# Editing an antibody Fv against ThiS

The target was the bacterial sulfur carrier protein ThiS.

Target sequence: MSDAIRVRVNGEERELQRDTSIASLLLGVDELLGAAVARNREVVPRLQWALTFLHDGDEVEIVRPVQGGAW

Starting Fv, numbered sequentially along each chain: VH: QVQLVQSGAEVKKPGSSVKVSCKASGGTFTDGKYSWVRQAPGQGLEYLGEVYPLFGITNYNKKFKGRVTITADKSTSTAYMELSSLRSEDTAVYYCARPDLKVPAGGKPKIYWGQGTMVTVSS VL: DVVMTQSPLSLPVTLGQPASISCRSSQSVLDSNGNNQLNWFQQRPGQSPRRLIYKASNRASGVPDRFSGSGSGTDFTLKISRVEAEDVGVYYCMQALELPLTFGQGTKLEIK

Every structure and binding outcome described here was computed, and none was measured in an experiment.

## The charged patch and the C-terminal tail

Step 1, VH N59V+K102D, gave a far poorer predicted binder than the starting design, which remained the reference. VH K102 had formed salt bridges with target E59 and E61. Aspartate paired with target R8 instead and put a negative charge beside E59, probably a poor exchange. VH V59 packed against target P65 but could not replace the asparagine's hydrogen bond to that backbone.

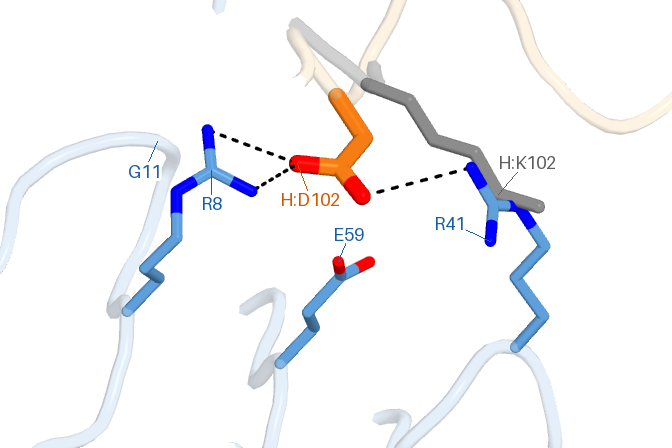
VH K102D near target R8, G11, R41 and E59, with the old binder laid onto the new pose (old side chain gray, new orange, target blue). These views use one predicted model apiece and draw its polar contacts as dashes; only those that persist from model to model count as bonds in the text.

With VH T30G + VL L99Y in step 2, predicted affinity fell sharply. VH T30 had hydrogen-bonded to target R41, and VL L99 had rested against target V66 and Q67 in the tail. Glycine lacks the hydroxyl and tyrosine needs more room, but the variant could not be placed reliably, so the cause stayed open.

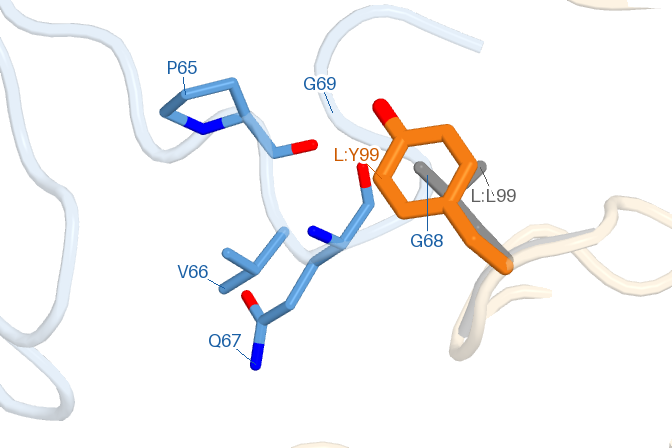
VL L99Y laid onto the earlier design's pose, with target P65, V66, Q67, G68 and G69.

Step 3, VH T28I+D100E, ranked better and became the reference. In CDR-H1, threonine had only grazed target R41, whereas isoleucine packed against it, although the VH T30 hydrogen bond to R41 disappeared. Arginine's long side chain offers a packing surface as well as a charge, which may explain the gain. VH E100, like the aspartate, hardly reached target A70, and its share was unknown.

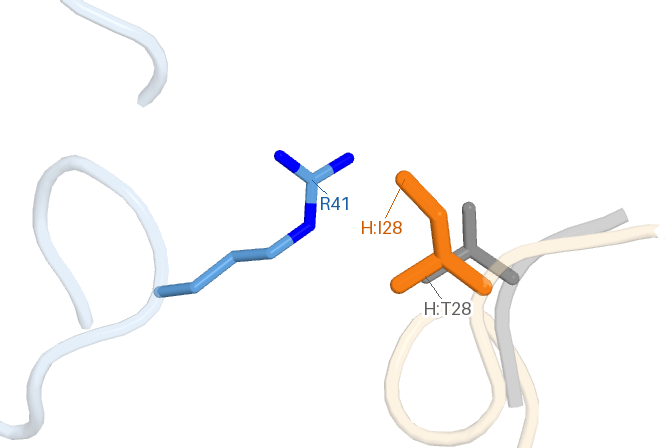
VH T28I beside target R41.

Step 4, VH S35D+L101I, was predicted to bind more weakly and was dropped. VH D35 kept the serine's hydrogen bond and packing with target W71, and VH I101 still lay against target E61. The losses were elsewhere: VH K33 released the backbone of target G68, and VH Y52 and I57 came off target P65, suggesting a less well seated tail.

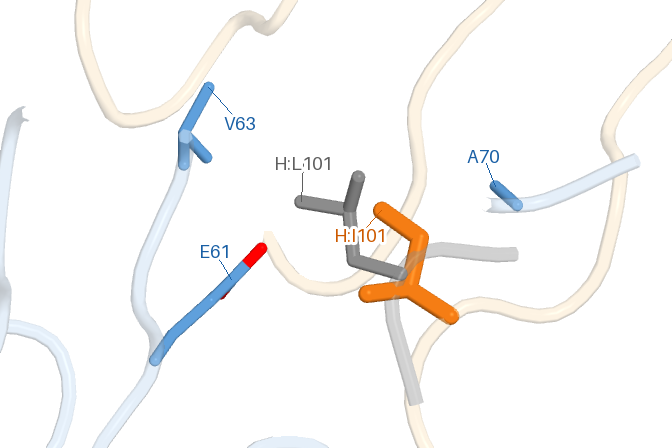
VH L101I with target E61, V63 and A70.

VH G32A+K33Q+S35D ranked worse in step 5. VH Q33 traded the lysine's bond to the target G68 backbone for one to A70 and packed against G69, which VH Y52 also engaged. VH D35 held target W71, while VH A32 made no lasting contact. Backbone bonds from VH N59 to target P65 and from VL A96 to target G68 were lost, perhaps outweighing the gains.

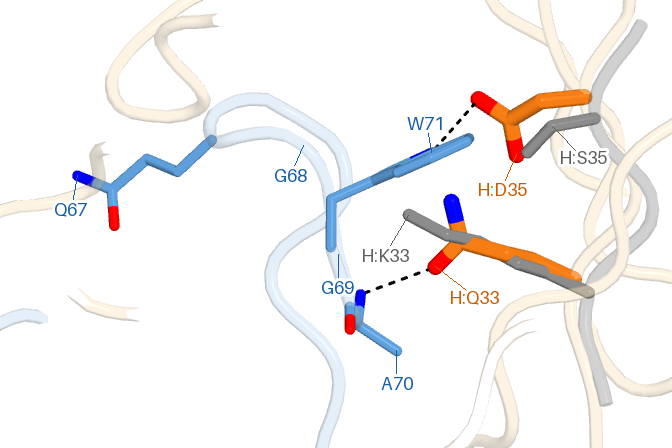
VH K33Q+S35D with target Q67, G68, G69, A70 and W71.

Step 6, VH F55I+K102H + VL N39V, lowered predicted affinity greatly. VH F55 had covered target A36, V37, A38, V43, E61 and V63, mostly strand residues, whereas isoleucine reached only A38 and V63. VH H102 hydrogen-bonded to target N10 and E61 but lacked the lysine's salt bridges. Either loss could have mattered more than the new packing of VL V39 against target W71.

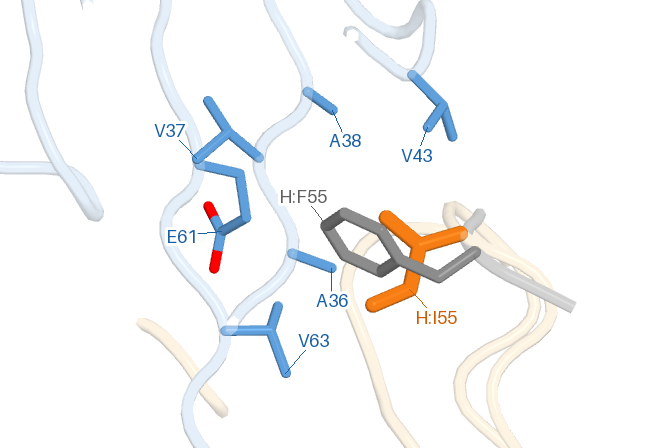
VH F55I over target A36, V37, A38, V43, E61 and V63.

Step 7, VH K33Q+S35D+L101I, gave a better predicted binder, and all three edits were carried forward. VH Q33 bonded to the backbone of target G68 and A70, VH Y52 bonded to that of G69, and VH I101 spanned target E61 and V63. VH D35 still held target W71.

Only K33Q separated this variant from step 4, so glutamine helped in this background, plausibly because its amide can both donate and accept hydrogen bonds along an exposed backbone. It had not sufficed in step 5, with G32A present and L101I absent.

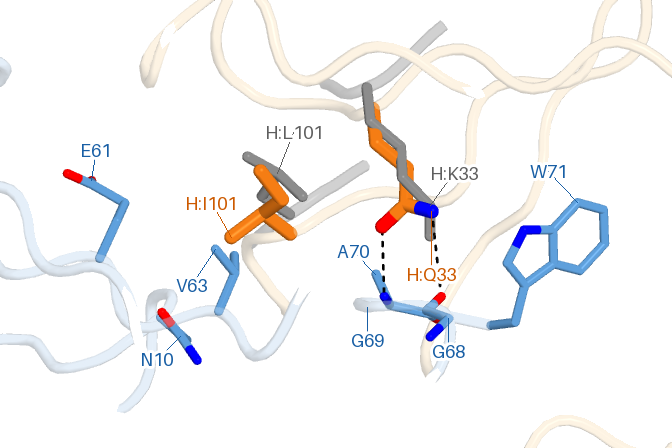
VH K33Q+L101I with target N10, E61, V63, G68, G69, A70 and W71.

## The rim and the pocket around target W71

In step 8, VH I57V+V103H + VL L99I ranked worse than the new reference. VH V57 still met target P65, and VL I99 still met V66. VH H103 kept the main-chain bond to target N10, which needs no particular side chain. Its neighbor VH K102, however, lost its salt bridge and packing with target E61, a possible indirect cost.

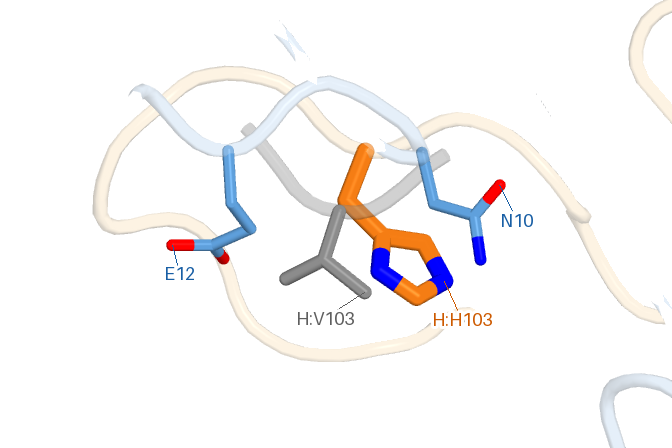
VH V103H near target N10 and E12.

Predicted affinity fell steeply in step 9 with VH D31Y + VL N33D+M94V. Tyrosine replaced the VH D31 salt bridge to target R41 with packing against R41 and E61. VL D33 brought a like charge near target D30, and the short VL V94 no longer reached target W71 as methionine had. Each looked unfavorable, but their effects could not be separated.

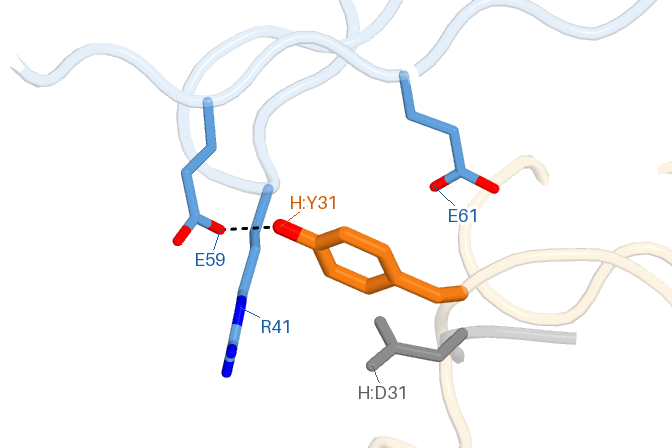
VH D31Y with target R41, E59 and E61.

Step 10, VH P99N+I111L + VL L101F, produced a poorer predicted binder. All three positions still lined the pocket for target W71, and VL F101 also touched target G68. VH Y47 and VL A96 joined in around the indole, while VH Q33 and Y52 lost their bonds to target G68 and G69. More neighbors for the tryptophan apparently did not ensure a better fit.

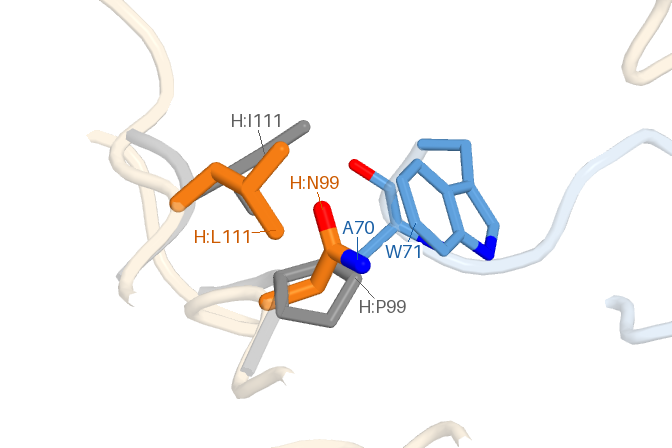
VH P99N+I111L beside target A70 and W71.

Step 11, VH E50I+Y52I + VL M94W, ranked far worse. VH I52 kept the packing against target V63 and P65 but lost the tyrosine's contact and hydrogen bond with G69. VH position 50 went from marginal contact to nothing steady. VL W94 still met target W71, though its bulk may have strained the pocket.

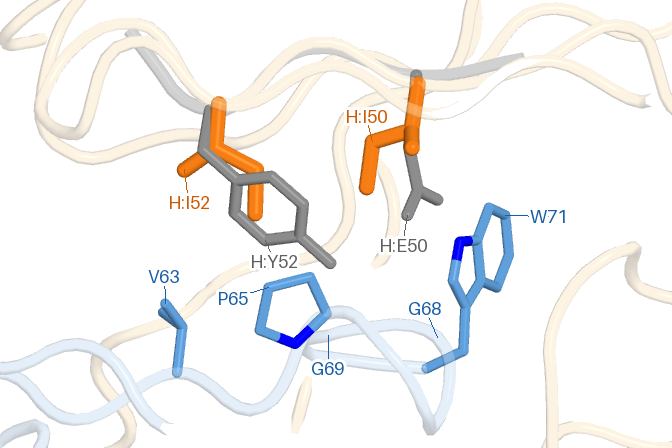
VH Y52I+E50I with target V63, P65, G68, G69 and W71.

VL Q37R+A56G left predicted affinity about unchanged in step 12, and the reference stayed. Where glutamine had merely brushed target W71, VL R37 bonded to the backbone of target Q67, G69 and W71. Meanwhile VH Q33 and Y52 gave up their bonds to target G68 and G69, so one grip on the tail may simply have replaced another. VL position 56 had no steady target contact either way.

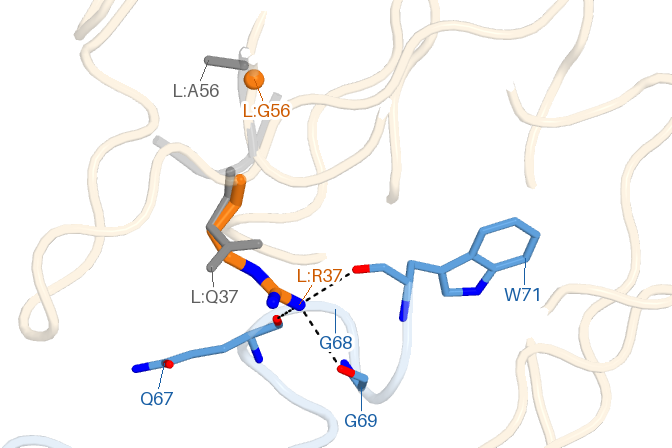
VL Q37R+A56G with target Q67, G68, G69 and W71.

Step 13, VH L54D+P99E+V103I, was predicted to bind much more weakly and gave no trustworthy complex. VH L54 had packed against target A38, R41 and E61, VH P99 against target A70 and W71, and VH V103 had paired with the target N10 backbone. Carboxylates at those packing sites, one beside a glutamate, were a likely burden, judging only from the reference structure.

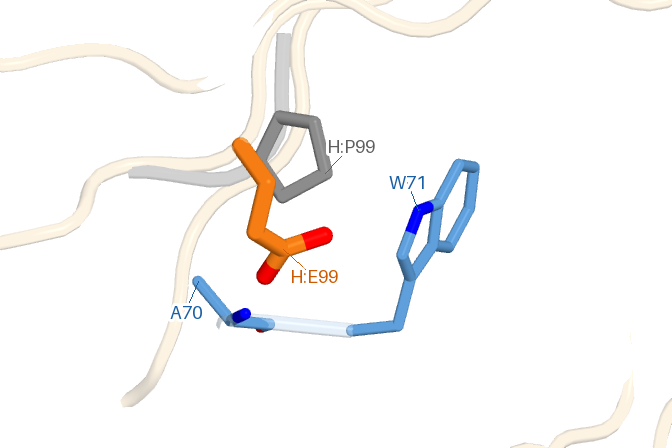
VH P99E laid onto the earlier design's pose, with target A70 and W71.

With VL V29L+Q37R+E98Q in step 14, predicted affinity rose, and this variant became the reference. VL R37 bonded to the backbone of target G69 and W71, with much the same exchange of contacts as in step 12. VL L29 made no steady target contact, and VL Q98 only skimmed target V66. Since the earlier arginine variant had merely tied, the accompanying edits probably mattered, but the contacts did not show how.

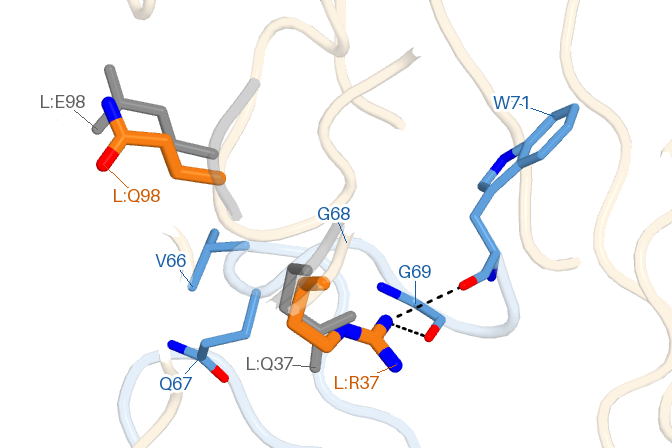
VL Q37R+E98Q with target V66, Q67, G68, G69 and W71.

## The strand face and its neighboring glutamates

Step 15, VH F55L+K102H+I111V, ranked far worse than that reference. VH L55 preserved the contacts with target A36, V37, A38 and V63, and VH V111 still touched target W71. The clearest chemical change was at VH H102, where hydrogen bonds replaced the salt bridges to target E59 and E61. A mostly neutral histidine probably compensated those charges poorly.

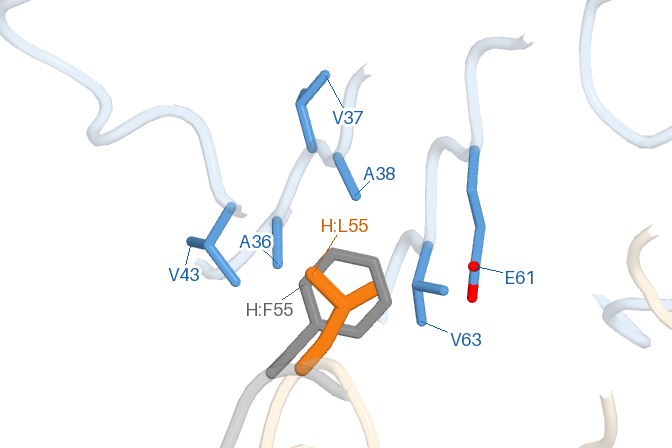
VH F55L over target A36, V37, A38, V43, E61 and V63.

VH D35I+F55Y + VL S32H made a much poorer predicted binder in step 16, with no dependable binding geometry. Isoleucine could not supply the VH D35 hydrogen bond to target W71. Tyrosine added a hydroxyl where VH F55 had faced a largely nonpolar surface, and histidine added bulk where VL S32 had touched target D30. Any of these might have been responsible.

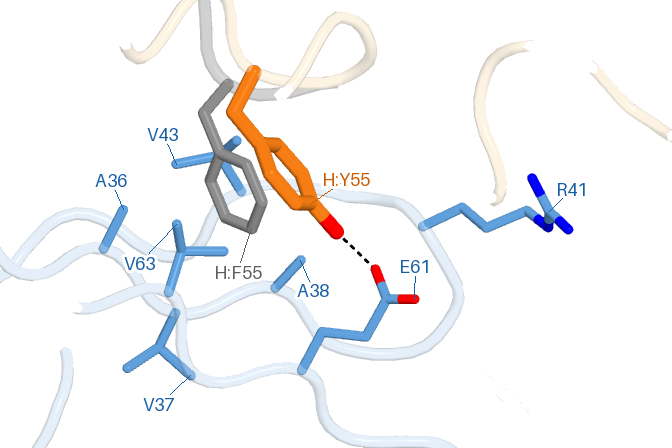
VH F55Y with target A36, V37, A38, R41, V43, E61 and V63.

In step 17, VH I28V+F55P+I101V cut predicted affinity sharply, and the pose was again uncertain. The valines shortened side chains that had packed against target R41 and V63. Proline removed the aromatic ring from the strand face and may also have distorted CDR-H2.

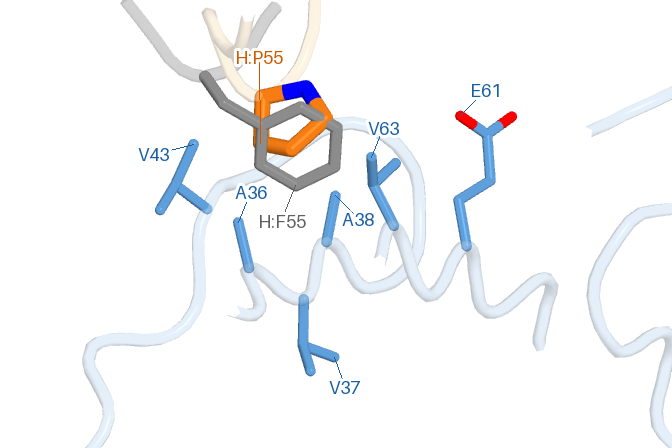
VH F55P with target A36, V37, A38, V43, E61 and V63.

Step 18, VH E50V+K102Q + VL R37W, was predicted to bind far more weakly. Neutral VH Q102 bonded to the target G11 backbone in place of the salt bridges to E59 and E61. VL W37 lay against target G69 without the arginine's backbone bonds, and VH V50 lost a faint contact with target P65. Giving up polar anchors at separate sites probably contributed.

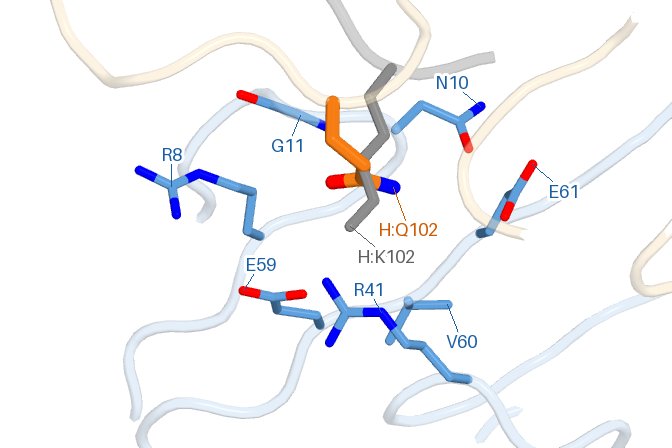
VH K102Q with target R8, N10, G11, R41, E59, V60 and E61.

## The whole interface

The best design came from step 14 and ranked far better than the start, with a confidently predicted interface. It carried VH T28I+K33Q+S35D+D100E+L101I and VL V29L+Q37R+E98Q.

Final Fv: VH: QVQLVQSGAEVKKPGSSVKVSCKASGGIFTDGQYDWVRQAPGQGLEYLGEVYPLFGITNYNKKFKGRVTITADKSTSTAYMELSSLRSEDTAVYYCARPEIKVPAGGKPKIYWGQGTMVTVSS VL: DVVMTQSPLSLPVTLGQPASISCRSSQSLLDSNGNNRLNWFQQRPGQSPRRLIYKASNRASGVPDRFSGSGSGTDFTLKISRVEAEDVGVYYCMQALQLPLTFGQGTKLEIK

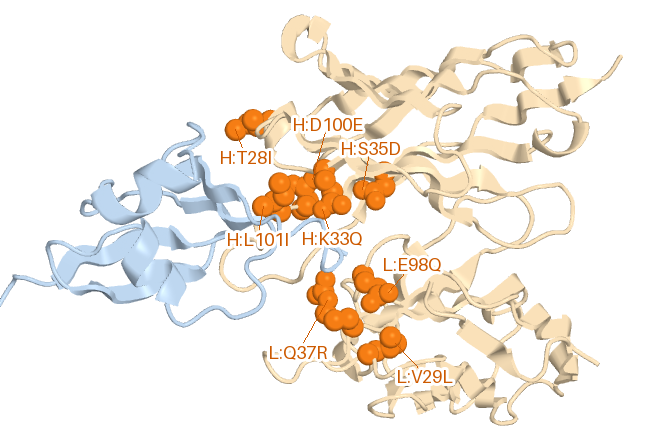
The final complex, with the target pale blue, the binder pale orange and side chains that differ from the start as orange spheres.

The predictions favored enclosing target W71 in a largely nonpolar pocket formed by VH A97, P99, I111 and W113 and VL F41, M94, A96 and L101, with a hydrogen-bond partner at VH 35. Along the tail, they favored long polar side chains able to reach the backbone, VH Q33 and VL R37, though each improved the ranking only in certain combinations.

On the folded body of ThiS, they favored hydrophobic cover from VH Y52, L54, F55 and I101, a positive VH K102 for target E59 and E61, and nonpolar VH I28 with acidic VH D31 around target R41. Every variant replacing VH F55 or K102 ranked far worse, although always alongside other edits. The predictions also disfavored combinations that put acids near target carboxylates or into packing sites, or that swapped the nonpolar residues lining the tryptophan pocket.